Scientist: The target is a bacterial DNA-binding response regulator.

Target sequence: MIRALIAGRTRVHREALAVALSQARGVRVLGTASHREEILTRLAEAPPDIVLVDFVMPEAASIVAEIRRRTPSVKVVAITLGETETEVIQLAEAGVAGYVLPDGSLDDLVIAVESAVRGELYCPPRVAFTLLRRVGAIALGKARNKKAEEDEHSPIHALTDRERQILQLVDLNLSNKQIARHLGIEVATAKNHVHNILQKLHVHRRIDASSWYRQGGFHLKLET

Starting minibinder sequence: MSRREARRQARALVRPLAGQLIRQYEAIPEYQALSRRERRLLYRYLRKMARRSVRHLARLLRQRGSISREQAKLLVEVEMDDALEEFRQAR

Here is the predicted structure of the unmutated complex.
Amino acid sequence: MIRALIAGRTRVHREALAVALSQARGVRVLGTASHREEILTRLAEAPPDIVLVDFVMPEAASIVAEIRRRTPSVKVVAITLGETETEVIQLAEAGVAGYVLPDGSLDDLVIAVESAVRGELYCPPRVAFTLLRRVGAIALGKARNKKAEEDEHSPIHALTDRERQILQLVDLNLSNKQIARHLGIEVATAKNHVHNILQKLHVHRRIDASSWYRQGGFHLKLET
Amino acid sequence: MSRREARRQARALVRPLAGQLIRQYEAIPEYQALSRRERRLLYRYLRKMARRSVRHLARLLRQRGSISREQAKLLVEVEMDDALEEFRQAR
Repeated sequence: MIRALIAGRTRVHREALAVALSQARGVRVLGTASHREEILTRLAEAPPDIVLVDFVMPEAASIVAEIRRRTPSVKVVAITLGETETEVIQLAEAGVAGYVLPDGSLDDLVIAVESAVRGELYCPPRVAFTLLRRVGAIALGKARNKKAEEDEHSPIHALTDRERQILQLVDLNLSNKQIARHLGIEVATAKNHVHNILQKLHVHRRIDASSWYRQGGFHLKLET
Repeated sequence: MSRREARRQARALVRPLAGQLIRQYEAIPEYQALSRRERRLLYRYLRKMARRSVRHLARLLRQRGSISREQAKLLVEVEMDDALEEFRQAR
């Protein structure tokens, strides 16, 4: 019997997943959590075998990393994520044990959960290919040790999780008012976050931050 | 990319994403508690949300040539949040 905690910001998604998984043989849903602090509290009280994480980037990666740091025995499966190379890699670096796409079936989810508990990876082929390419890029980076040090000092690593969330929204050319409403914060706070992002990225305008973000912000090269 | 092609691609991306978000909202207690008049008003705002999403996404497509489904989803989610807030203040 696999004990699962369902963590996600969207209540409808959490409740739907909880109902669906409770009907699956071999999985018991211990409960749900809506935010980081609630997740950590649940982990401290009674650690599950699996946490299903349904949060947007970069919050999702931050939560995965925290769970793995505090409770290494707990496996984490990312739900509704993993469509971009950046998101796939960031979740992998955080220690995720599985990926399920938004259009995945209940069967896909159950298999991913069972595989994660067994120490096996279940994920879409595109995700698997992205991970395989990353392994190749790492091997090339080991031959160039100075490049690895430069990558560690990339400005993207200086951004907080909230700042990374906001950068995604800035990249979509959304206003500070829209960003504030979406995140549930004051407009002045959103403006301050944008200012801090610009300073950390060493750019002068938000359009420049968007351009930096689109260029990948990391040094992975594609082989032909 | 022409304006016409960008708008066509934007509509193709927005339609299923907006539909999914609307169905999710229709399943929660807030929607179930709405009167018939309030639901008519809601759908006016949801149609506005869809139009704004298409317009915004079309501009991005013209700038960039492509946009990921995850980026389109995030954009539509933000427009949905705006529309719901406007509806709640108007009801």

All structures and binding effects here are predicted by a model, not measured in experiments.

What does L60K do in the binder's third helix?

Colleague: Predicted affinity falls sharply. The binder's Leu60 rests against the target's Leu172, and with lysine there the model finds no reliable binding arrangement. A charge is probably costly against this hydrophobic patch. The starting design remains our baseline, the best so far.

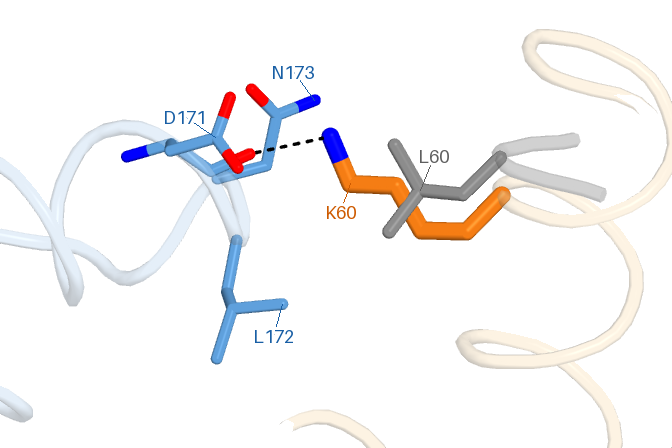
L60K near the target's Asp171, Leu172 and Asn173, with the old side chain gray, the new one orange and target residues blue. In every panel, a dashed line is a polar contact in that particular model; the description keeps to bonds found in a majority of the models.

Scientist: What about A50Y, in the same helix?

Colleague: Predicted affinity is essentially unchanged. Neither alanine nor tyrosine makes a lasting contact with the target, so the ring apparently has nothing to grip. Ala50 stays.

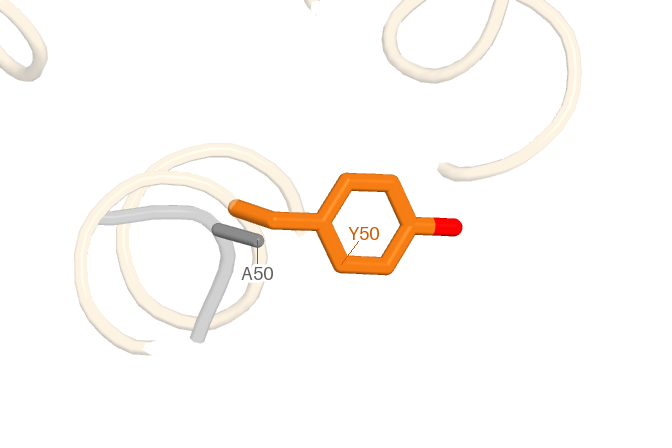
A50Y, with no target residue close enough to be drawn.

Scientist: Suppose L60F is combined with L75V and D82P in the fourth helix.

Colleague: That design is far less likely to bind, by the model, and is dropped. In the baseline, Leu60 contacts the target's Leu172 and Leu75 grazes it, while Asp82 forms a hydrogen bond with the target's Gln178 and a salt bridge with its Arg181. The variant cannot be placed with confidence. Proline removes the acid and may distort the helix, but any of the three mutations could contribute.

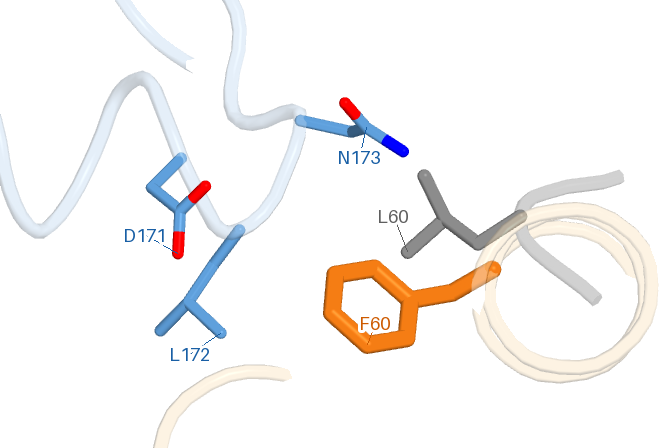
L60F near the target's Asp171, Leu172 and Asn173.

Scientist: How does E79F fare, in the fourth helix?

Colleague: Predicted affinity rises, and this becomes the baseline. Glu79 only brushes the target's Gln178, whereas phenylalanine lightly touches its Leu174 as well. The binder shifts, and its His56 trades contact with the target's Leu174 for Asn173. A nonpolar ring may suit the edge of the leucine patch better than an acid, though such faint contacts explain little.

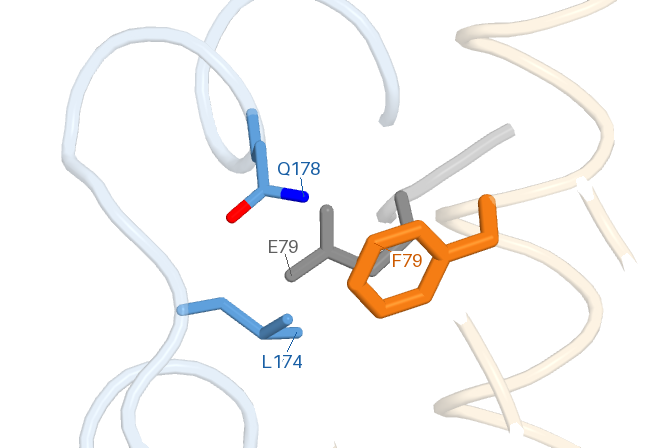
E79F beside the target's Leu174 and Gln178.

Scientist: And D81L, two residues along?

Colleague: It is expected to be a weaker binder, so Asp81 stays. Aspartate makes a hydrogen bond to the target's His182. Leucine gives that up and leans on the neighboring Arg181, which seems a poor exchange for a specific polar interaction.

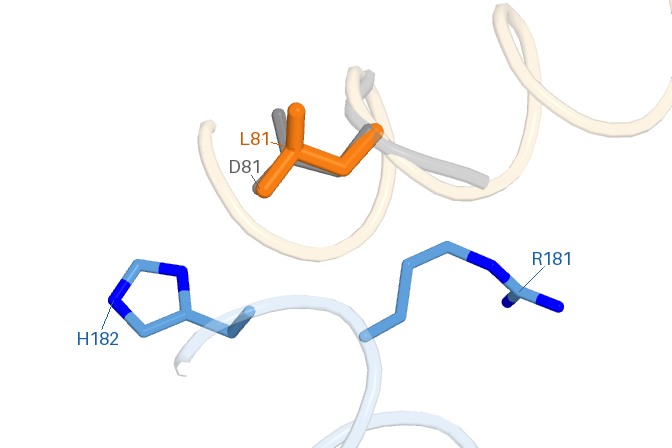
D81L beside the target's Arg181 and His182.

Scientist: What happens with Q24E, Q63M and Q71I together?

Colleague: Predicted affinity falls steeply, and the baseline stands. Position 24, in the first helix, has no stable target contact either way. In the third helix, Met63 loses glutamine's hydrogen bond to the target's Asn173. In the fourth, Ile71 still touches the target's Leu172 but loses the hydrogen bond to its Asp171. The binder also shifts, and its Arg64 stops packing against that aspartate. The lost polar contacts are a plausible cause, but the mutations' effects cannot be separated.

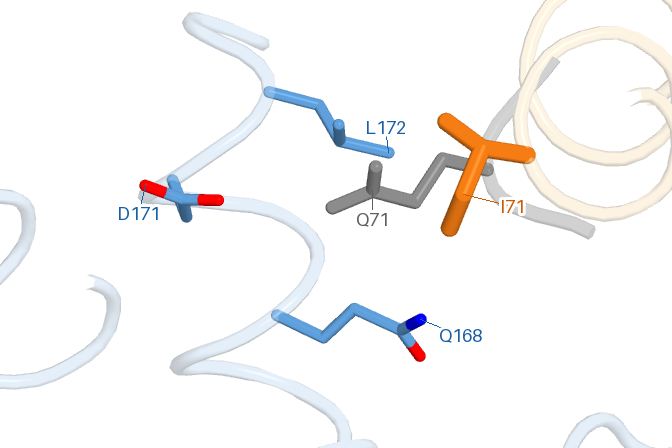
Q71I near the target's Gln168, Asp171 and Leu172.

Scientist: How about R69L, Q71L and L84E, all in the fourth helix?

Colleague: By the model, this design is less likely to bind, and it is set aside. Positions 69 and 84 have no steady partner on the target before or after. Leu71 touches the target's Gln168, giving up glutamine's hydrogen bond to Asp171 and contact with Leu172. The binder's Leu75 does gain contact with the target's Leu174. Position 71 may need a polar partner for Asp171, though again it is not changed alone.

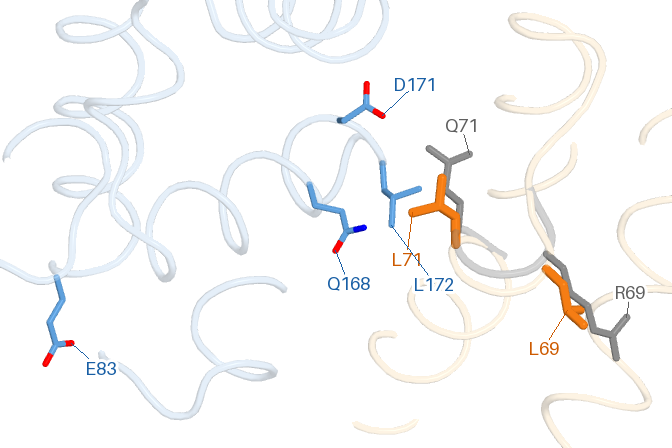
Q71L and R69L with the target's Glu83, Gln168, Asp171 and Leu172.

Scientist: What does E85W do, farther down that helix?

Colleague: It is expected to be a stronger binder, and Trp85 joins Phe79 in the baseline. Both glutamate and tryptophan lie against the target's Arg181, and the binder repositions without gaining a new partner. A broad aromatic ring can interact favorably with arginine's flat, charged end, which may account for the gain.

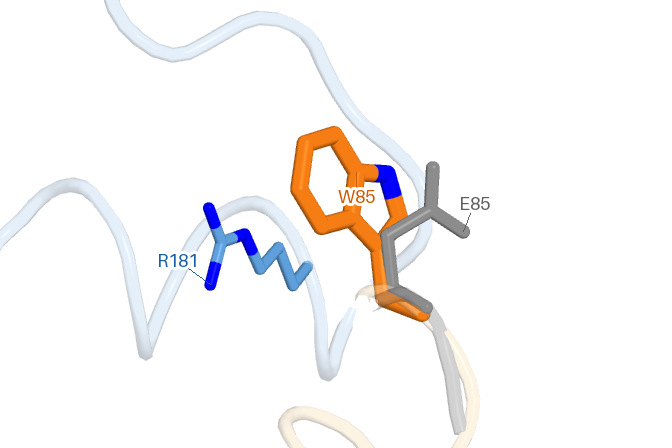
E85W beside the target's Arg181, with the old binder laid onto the new pose.

Scientist: And Q71R, E77R and D82N, along the same helix?

Colleague: Predicted affinity rises, and all three are carried forward. Arg71 keeps contact with the target's Leu172, replaces the hydrogen bond to Asp171 with a salt bridge, and both touches Gln168 and hydrogen-bonds to its backbone. Arg77 rests on the target's His182, which Glu77 hardly reaches. Asn82 gives up aspartate's salt bridge to the target's Arg181, but lies against that residue and Gln178, whose backbone it now hydrogen-bonds.

The binder also shifts, bringing its Leu75 against the target's Leu172 and Leu174, and its Phe79 against Leu174. The fit appears closer along the helix, but no single mutation can take the credit.

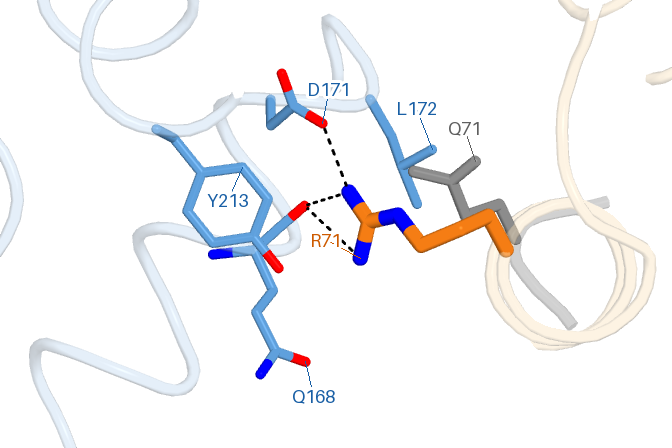
Q71R among the target's Gln168, Asp171, Leu172 and Tyr213.

Scientist: What comes of D81E?

Colleague: The design is less likely to bind, by the model, so Asp81 is retained. Glutamate still hydrogen-bonds to the target's His182, but the binder's Arg77 loses that histidine and its Leu75 loses the target's Leu174. The binder's Asn82 swaps its hydrogen bond from the target's Gln178 backbone to Arg181. Since the charge is the same, the extra length probably unsettles the neighboring contacts.

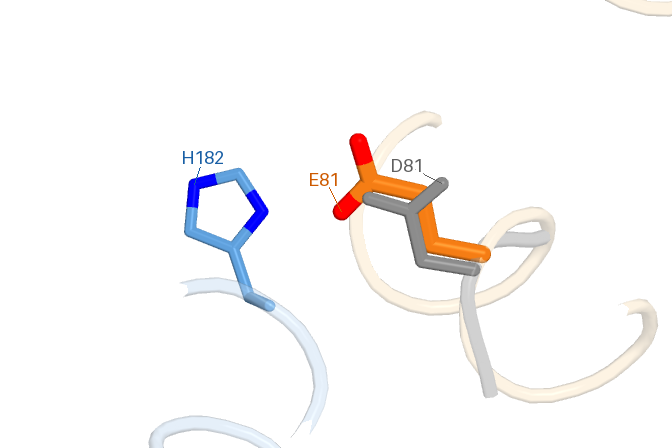
D81E beside the target's His182.

Scientist: How does L74F turn out, also in the fourth helix?

Colleague: Predicted affinity falls, and Leu74 stays. Both side chains sit against the target's Leu169 and Leu172, so the contacts alone do not explain it. The rigid ring may fit between those leucines less comfortably.

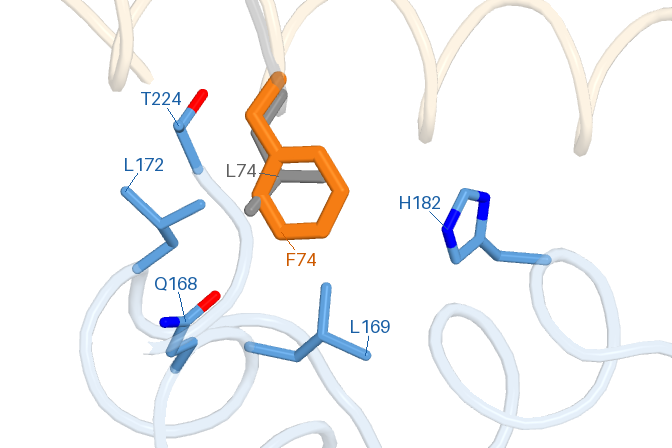
L74F near the target's Gln168, Leu169, Leu172 and His182.

Scientist: And V78H, one helical turn along?

Colleague: That is expected to be a much weaker binder, and it is discarded. Val78 nestles among the target's Leu174, Gln178 and His182. With histidine, no dependable complex emerges. The site likely has little room for a larger, more polar side chain.

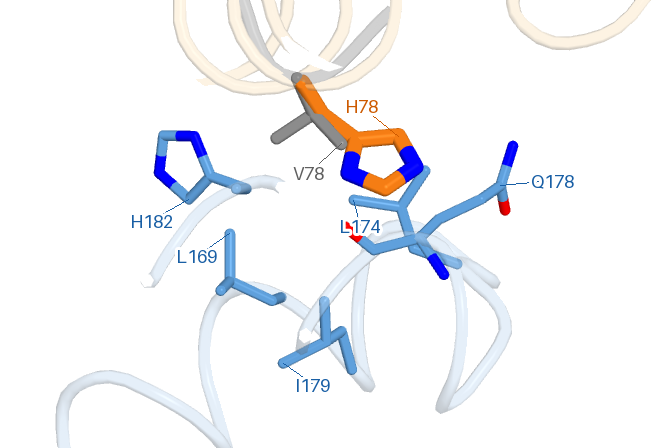
V78H laid onto the earlier design's pose, among the target's Leu169, Leu174, Gln178, Ile179 and His182.

Scientist: What does L75A do?

Colleague: It is about as likely to bind as the baseline, by the model, and Leu75 remains. Leucine contacts the target's Leu172 and Leu174, while alanine only skims Leu172. Those contacts seem to add little, so touching the hydrophobic patch need not make a residue essential.

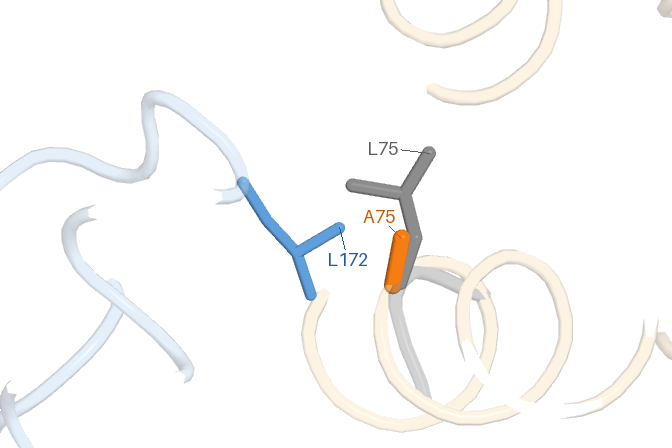
L75A beside the target's Leu172, with the old binder laid onto the new pose.

Scientist: What about L75P with D81T and N82L?

Colleague: Predicted affinity falls a long way, and none is kept. In the baseline, Leu75 meets the target's leucine patch, while Asp81 and Asn82 hydrogen-bond to the target's His182 and Gln178, respectively. The model gives no trustworthy placement for the variant. Since alanine is tolerated at 75, I suspect helix distortion by proline, the altered polar pair, or both.

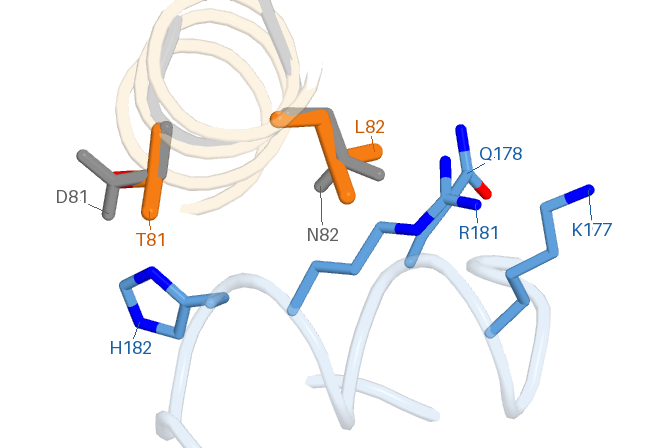
N82L and D81T laid onto the earlier design's pose, near the target's Lys177, Gln178, Arg181 and His182.

Scientist: Back in the third helix, how does L60P fare?

Colleague: It is expected to be a weaker binder, so Leu60 stays. Proline loses the contact with the target's Leu172, and the binder moves. Its Arg64 no longer packs against the target's Asp171 and its Arg71 lets go of Gln168, although its His56 regains the target's Leu174. Together with L60K, this suggests that leucine's hydrophobic contact helps seat the binder.

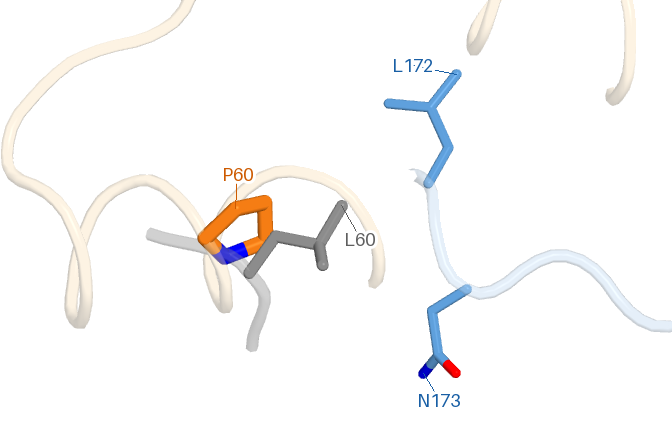
L60P near the target's Leu172 and Asn173.

Scientist: What happens with W85R?

Colleague: By the model, the design is much less likely to bind, and Trp85 is kept. Arginine still lies against the target's Arg181 and even adds hydrogen bonds to the backbone of Arg181 and His182. However, the binder's Val78 and Asn82 both lose hold of the target's Gln178. Repulsion between the two arginines, along with loss of the aromatic face, may outweigh the new bonds.

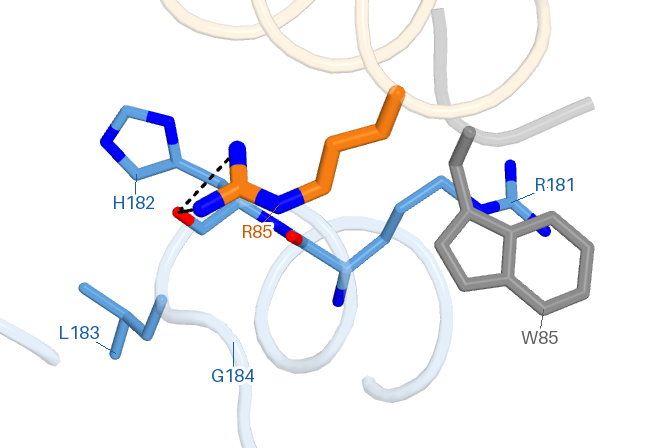
W85R near the target's Arg181, His182, Leu183 and Gly184.

Scientist: And F79Y?

Colleague: Predicted affinity holds about level, so Phe79 remains. Tyrosine trades the contact with the target's Leu174 for a hydrogen bond to its Gln178. Meanwhile, the binder's His56 picks up Leu174 and its Leu75 loses the target's Leu172. The gains and losses appear to cancel.

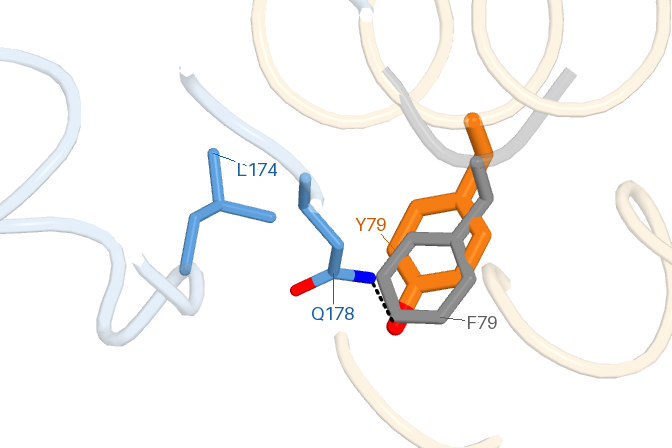
F79Y beside the target's Leu174 and Gln178.

Scientist: Which design is best overall?

Colleague: The one carrying Q71R, E77R, E79F, D82N and E85W. It is expected to be a much stronger binder than the start, and its interface is modelled with confidence.

Its sequence is: MSRREARRQARALVRPLAGQLIRQYEAIPEYQALSRRERRLLYRYLRKMARRSVRHLARLLRQRGSISRERAKLLVRVFMDNALWEFRQAR

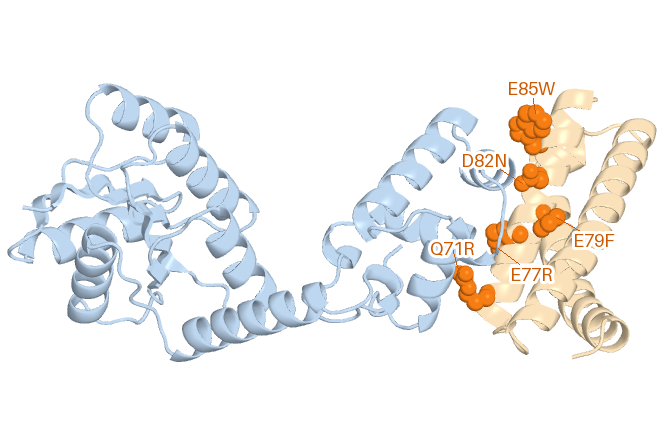
The whole final complex, with the target pale blue, the binder pale orange and side chains that differ from the start as orange spheres.

Scientist: So what does this target want from a binder?

Colleague: The predictions favor two helices covering the target's Leu169, Leu172 and Leu174 with aliphatic side chains: leucine at binder positions 60 and 74, and a compact valine at 78. Position 75 accepts leucine or alanine, and 79 does equally well with phenylalanine or tyrosine.

Polar contacts flank that core. On one side, the binder's Arg64 and Arg71 form salt bridges with the target's Asp171, and its His56 hydrogen-bonds to the backbone of the target's Leu172. On the other, the model prefers a short aspartate at 81 for the target's His182 and tryptophan at 85 for its Arg181. The binder's Arg77 meets His182 and its Asn82 meets Gln178, though these two and Arg71 are supported only as a set.

The predictions argue against lysine at 60, arginine at 85, bulky rings at 74 or 78, and leucine or glutamate at 81. They also disfavor proline in the contacting helices and, less certainly, nonpolar replacements at 63 and 71.